Fitting a minibinder to a methyltransferase

The site on this target, a class I SAM-dependent methyltransferase from Burkholderia glumae, posed a mixed chemical problem. It offered a strand with backbone groups available for hydrogen bonding, beside a short helix and loops where greasy side chains lay among charged ones. A binder had to cover the grease without stranding the polar groups.

Target sequence: MTKPLSSNTLQKIPDSFFDLVYIDAAHAYDEVKEDAKLSSRKLKHDGIIIFNDYIMYDPFVKAEYGIVPVVNEMVVNQGWKVIGFALQKDMFCDIAIQRQ

Starting binder, 78 residues: SIFYMMGDFSKLPPSVQRLVYDILRNDPKSASRARLEGAAKKLFKAAGADEKEVERSVKEMTDDEIIEVFEYMVSNNQ

Computed backbone of the complex, before any changes:
Amino acid sequence: MTKPLSSNTLQKIPDSFFDLVYIDAAHAYDEVKEDAKLSSRKLKHDGIIIFNDYIMYDPFVKAEYGIVPVVNEMVVNQGWKVIGFALQKDMFCDIAIQRQ
Amino acid sequence: SIFYMMGDFSKLPPSVQRLVYDILRNDPKSASRARLEGAAKKLFKAAGADEKEVERSVKEMTDDEIIEVFEYMVSNNQ
Repeated sequence: MTKPLSSNTLQKIPDSFFDLVYIDAAHAYDEVKEDAKLSSRKLKHDGIIIFNDYIMYDPFVKAEYGIVPVVNEMVVNQGWKVIGFALQKDMFCDIAIQRQ
Repeated sequence: SIFYMMGDFSKLPPSVQRLVYDILRNDPKSASRARLEGAAKKLFKAAGADEKEVERSVKEMTDDEIIEVFEYMVSNNQ
């Protein structure tokens, strides 16, 4: 895994194309929500989304993160389930979700 | 935003894989639009994309964007 697709190219690829999407992106709620929407469209129904930085607050940059509320809305309201969780240094973590 | 997306190029039909490899190894910038379009449609259809989606996607993509997809799929072939 080396180079991500450009945003313009990704937007044009057919929906439901990828088996897995890893989101390592902006942390503001609205931006994460848009990233999740795009990823959901490009992901096959049985595919997996992994979100980097599943935390509420980054103490190093002193910023609130929107990843947790976005993911939790997907799980609670949009039919996704948690299938994996990976703890990392300094209480950072990644979370993997899949459609039920 | 950074997205790392995984498709399984190795599970596509060998004829489709060879077509993409042939384009990439023989100066993809010199390939005709028709050759790039044909290969992209075969790639997307083989990956299971809906026919209307395939036609729309390829029509909207530039030559360079098609080549970008080919390079991406081959380099992430695991």

The starting design laid its first strand along target residues D19 to D24 and rested three helices against the stretch from P4 to F17. A script chose the mutations, and each variant was compared with the baseline, the best design up to that point. All structures and changes in binding described here were computed, not measured.

1. What A49V+M61K produced was weaker predicted binding. In the binder's loops, V49 kept alanine's contact with target P14 and reached F17, while K61 still lay against target K12 and added a hydrogen bond to its backbone. Setting one lysine beside another may have cost more than those gains were worth, though contacts along the binder's strand also shifted.

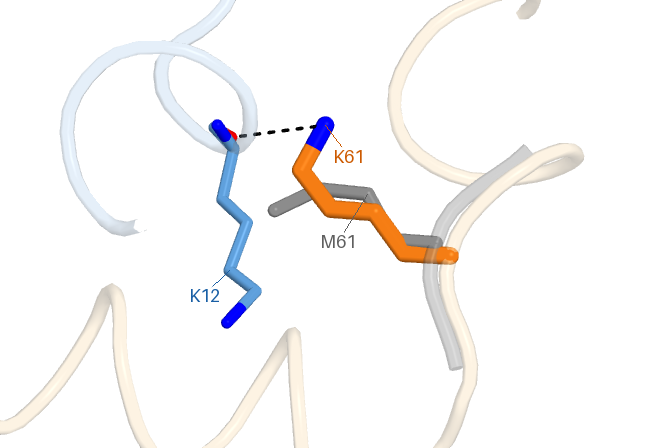
M61K beside target K12, with the old binder laid onto the new pose, the old side chain in gray, the new one in orange and the target's residues in blue. Throughout, dashed lines are the polar contacts of just the one model drawn; only those that persist from model to model count as bonds in the text.

2. After E60K+E68K, the binder was predicted to hold the target more loosely than the baseline did. K60, in the third helix, kept the glutamate's contacts with target K12. In the fourth helix, E68 had packed against target L5 and T9 and hydrogen-bonded to S6 and T9, whereas K68 only grazed L5. Lysine cannot accept hydrogen bonds as a carboxylate does, which probably contributed.

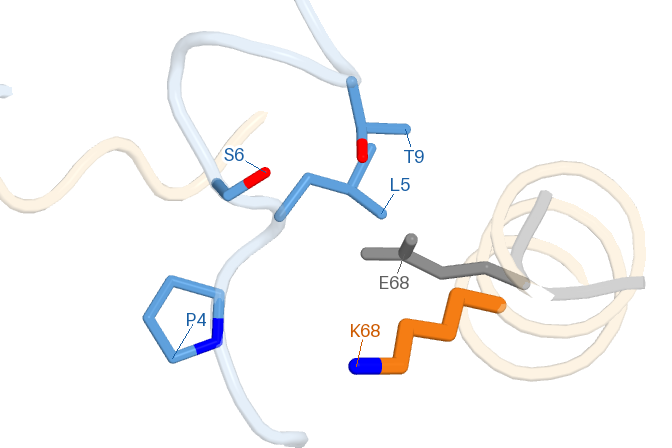
E68K with target P4, L5, S6 and T9.

3. With S1K+Y72M in place, the binder roughly matched the baseline in predicted binding. At the strand's tip, K1 exchanged serine's hydrogen bond to target D35 for a backbone bond with D24. In the fourth helix, M72 stayed on target L5 but traded P4 for F18. The exchanges appeared to balance, and the starting design remained the baseline.

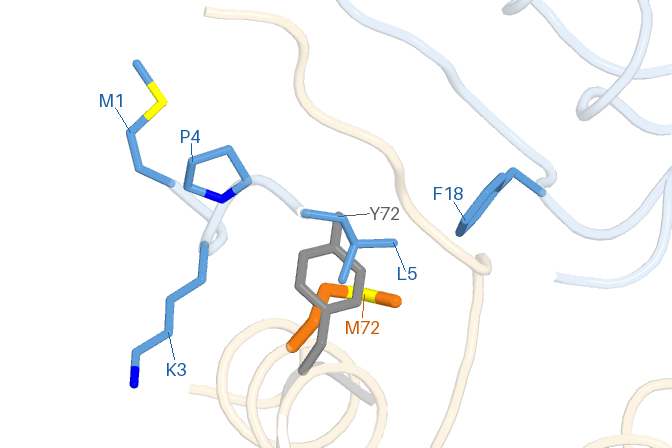
Y72M with target M1, K3, P4, L5 and F18.

4. Making Y4V+M5I improved the expected binding, and the strand slid by one residue. Binder Y4 had paired with target Y22, but V4 packed against F18 and V21, as M5 had done. I5 took up the backbone bonds to target D19 and L20 previously made by binder M6, while binder I2 moved onto target L10. Valine and isoleucine both favor strands and may have suited this new alignment. Both were carried forward.

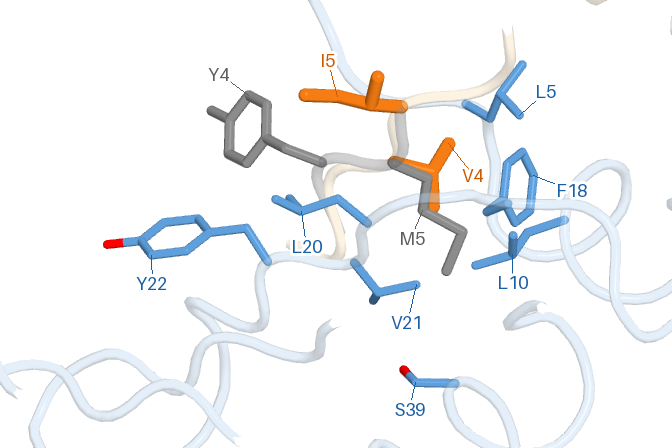
Y4V+M5I with target L5, L10, F18, L20, V21, Y22 and S39.

5. F44I+Q78W gave weaker predicted binding. From the second helix, F44 had covered target I13, P14 and F17, and the smaller isoleucine no longer reached I13. At the binder's end, Q78 had hydrogen-bonded to target D19, while tryptophan found no lasting partner. Either loss could have mattered.

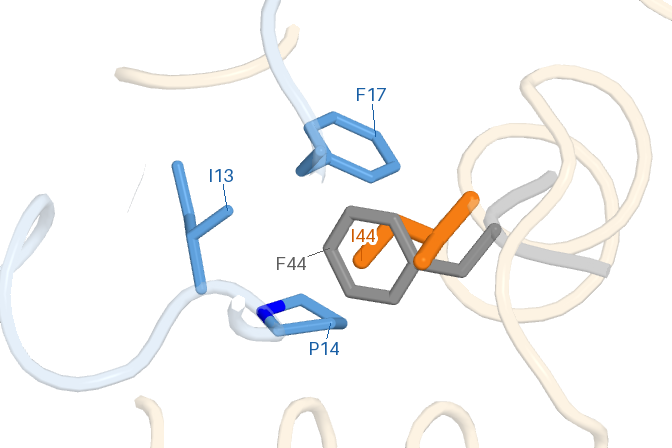
F44I with target I13, P14 and F17.

6. After S1Y+M6I, the modelled grip was looser than the baseline's. Y1 kept the backbone bond to target D24 but lost serine's contact with P4, and I6, just past the strand, touched target F17 and F18 as methionine had. Binder F44 also slipped off target I13. These small changes did not clearly explain the decline.

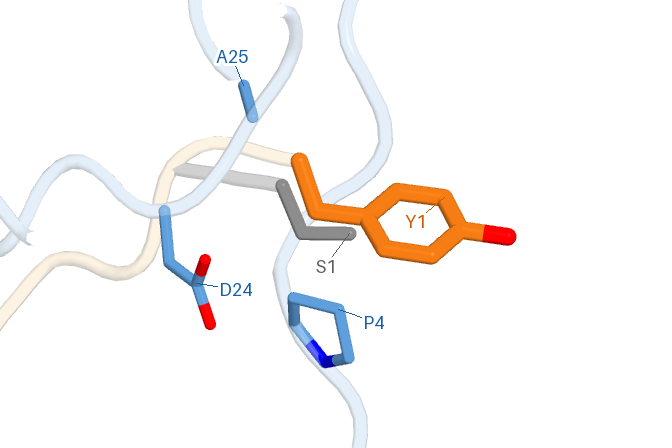
S1Y with target P4, D24 and A25.

7. With F44L+E65K in place, the binder fell far short of the baseline in the prediction, and no reliable bound arrangement emerged. The mutations removed the ring that had covered target I13, P14 and F17, along with a fourth-helix glutamate that had formed a salt bridge with target K12. Turning that attraction into repulsion was a plausible cause, but there were no trustworthy new contacts to check.

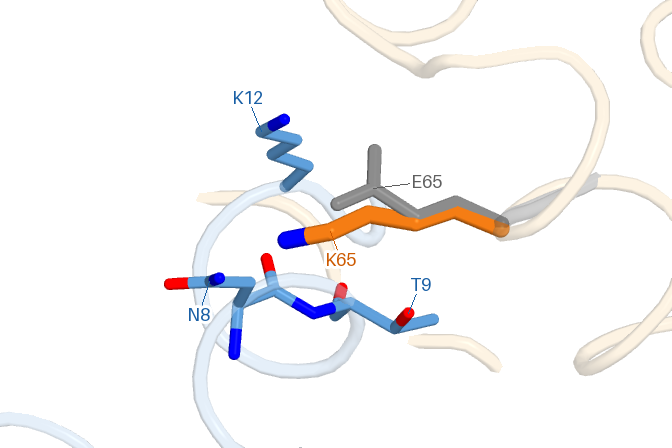
E65K with target N8, T9 and K12, the variant laid onto the earlier design's pose.

8. When I2T+E53V was made, expected binding became much poorer and the binder shifted on the target. I2 had packed against target L10 and D35, but the smaller, more polar threonine lay against P4. In the third helix, V53 kept target P14 while losing glutamate's packing and backbone hydrogen bond at D15. Removing an acid from beside that aspartate evidently did not make up for the losses.

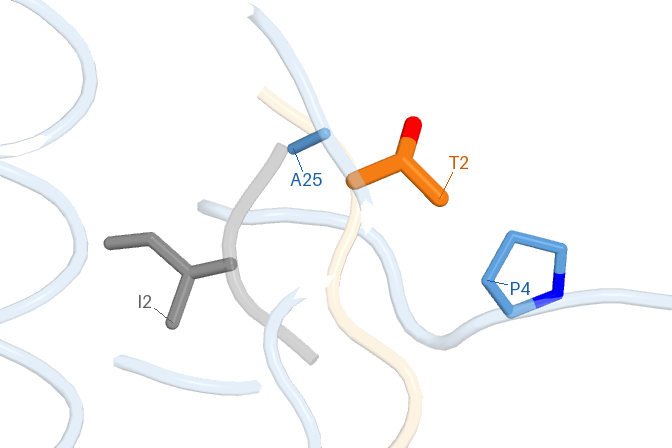
I2T with target P4 and A25, the old binder laid onto the new pose.

9. What E53D+E68M produced was a drop in predicted binding. The shorter D53 still hydrogen-bonded to the backbone of target D15, though it no longer packed against that residue. M68 retained target L5 but gave up the hydrogen bonds to S6 and T9. As with lysine, the loss suggested that this spot needed a good acceptor.

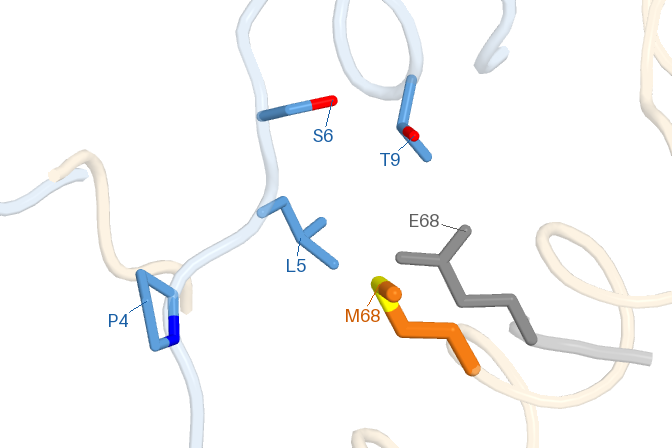
E68M with target P4, L5, S6 and T9.

10. After F3Y+I5Y, the binder was predicted to hold on more tightly than the baseline. Both strand positions kept their partners: Y3 packed against target P4 and Y22, Y5 packed against L20, and the backbone bonds to Y22, D19 and L20 persisted. No new contact explained the gain, although tyrosine suits a partly exposed strand face, covering carbon while offering water a hydroxyl. This variant became the baseline.

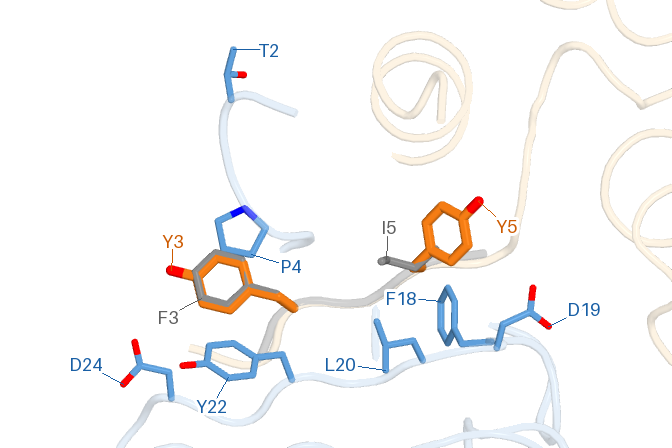
F3Y+I5Y with target T2, P4, F18, D19, L20, Y22 and D24.

11. With Y5H+E68W in place, modelled binding fell far below the baseline. H5 kept the backbone pairing, but its side chain left target L20 to pack against and hydrogen-bond with D19. W68 touched only target L5, losing the bonds to S6 and T9. The pair thus gave up both a greasy contact and a polar anchor, probably too much for the new bonds to repay.

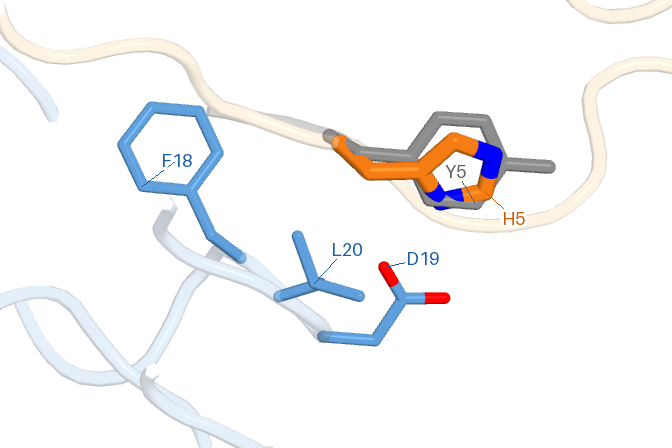
Y5H with target F18, D19 and L20.

12. Making Y5T+E68N also left the expected binding much poorer. T5 preserved the backbone pairing and the contact with target L20, though with a far smaller side chain. N68 merely brushed target L5. Asparagine can accept hydrogen bonds, so its failure to bond with target S6 and T9 hinted that glutamate's reach or charge mattered too.

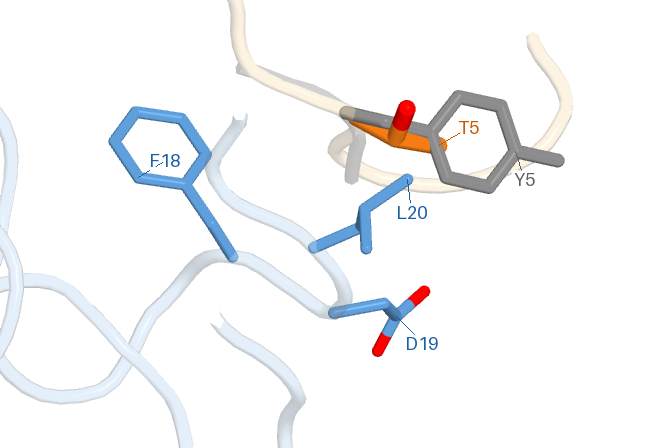
Y5T with target F18, D19 and L20.

13. Y21R+Y72W yielded tighter predicted binding. Position 21, in the binder's first helix, made no lasting contact with the target before or after. Y72 had by now been touching only target L5, whereas W72 also packed against F18 and hydrogen-bonded to the backbone of K3. A broad ring bearing an NH donor was the more visible explanation, though an indirect effect of arginine could not be excluded. Both joined the baseline.

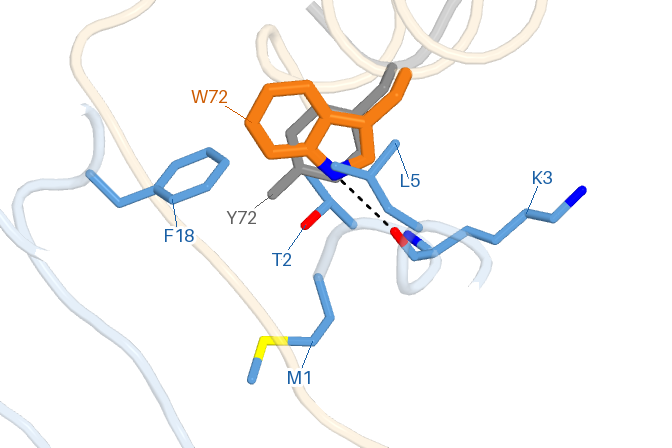
Y72W with target M1, T2, K3, L5 and F18.

14. After E53P+S57G, the computed hold was looser than the baseline's. P53 lost the hydrogen bond to target D15's backbone and scarcely met P14. G57 lost serine's bond to target K12's backbone and its packing against P14. Proline and glycine also tend to destabilize helices, so the third helix may have suffered as well.

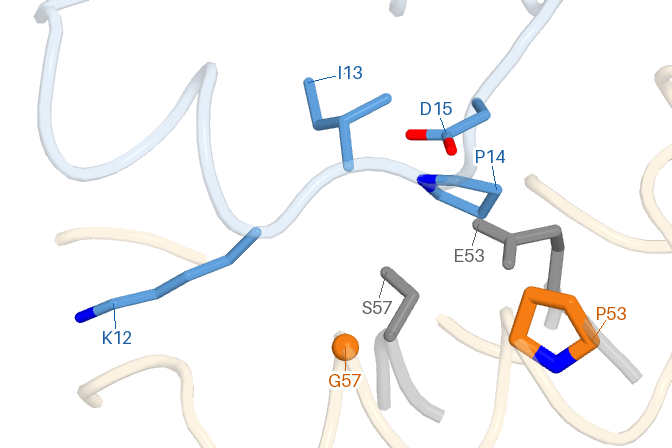
E53P+S57G with target K12, I13, P14 and D15.

15. With I2E+E60Q in place, the binder was predicted to underperform the baseline by a wide margin. Q60 kept its contacts with target K12. E2, however, left target L10 and D35 and only skimmed D24 and A25, while binder S1 lost its backbone bond to D24. A carboxylate was probably a poor fit between a leucine and an aspartate.

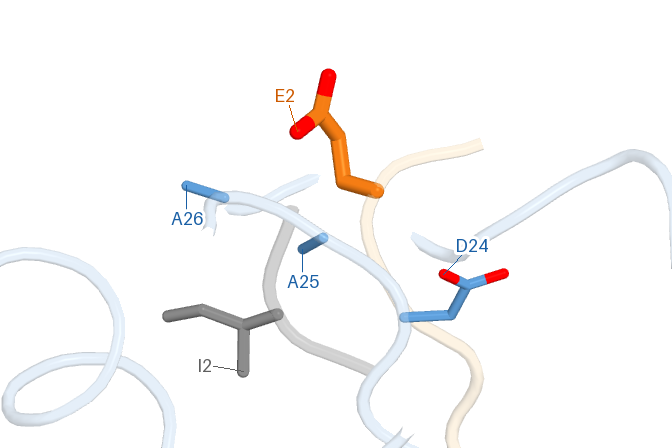
I2E with target D24, A25 and A26, the old binder laid onto the new pose.

16. When I2R+E60K was made, likely binding again became much poorer. K60 retained the contacts with target K12. R2 made a backbone bond with target D24 but left L10 and formed no salt bridge with D35, and binder Y3 lost its pairing with target Y22. Since neither charge had replaced isoleucine successfully, hydrophobic packing seemed to be what held this end of the strand in line.

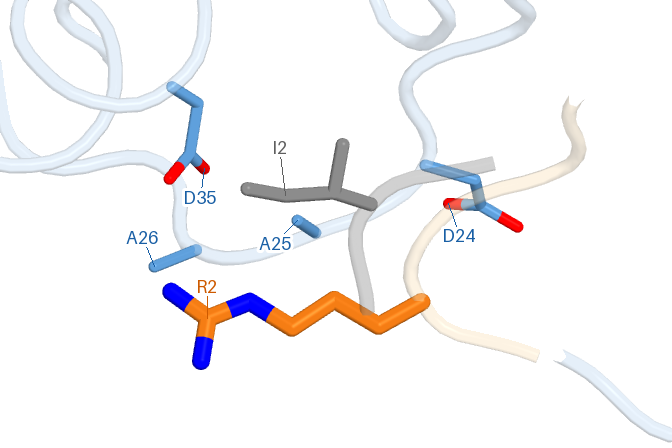
I2R with target D24, A25, A26 and D35, the old binder laid onto the new pose.

The best design overall was variant 13, which differed from the start by F3Y+Y4V+M5Y+Y21R+Y72W. Its predicted binding was far better than the starting design's, and its interface was modelled with confidence.

Final binder: SIYVYMGDFSKLPPSVQRLVRDILRNDPKSASRARLEGAAKKLFKAAGADEKEVERSVKEMTDDEIIEVFEWMVSNNQ

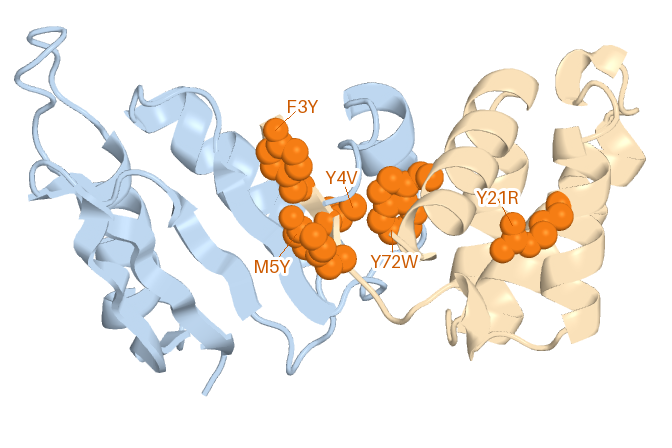
The whole final complex, with the target in pale blue, the binder in pale orange and the side chains that differ from the start as orange spheres.

Because mutations came in pairs, the lessons for single positions remained inferences. The predictions favored a binder strand paired with target D19 to D24, with branched hydrophobic residues on one face: I2 against target L10, and V4 against L5, F18 and V21. On the other face they favored tyrosines at binder positions 3 and 5, over target Y22 and L20.

In the helices, they favored phenylalanine at binder position 44 over target I13, P14 and F17, and tryptophan at 72 against target L5 and F18. The polar anchors to keep were binder E68 for target S6 and T9, E65 for target K12, and E53 and S57 for the nearby target backbone. The changes to avoid were a polar or charged residue at binder position 2, smaller side chains at 5 or 44, lysines next to target K12, helix breakers in the third helix, and the loss of E68, since every variant that replaced it was predicted to bind less well.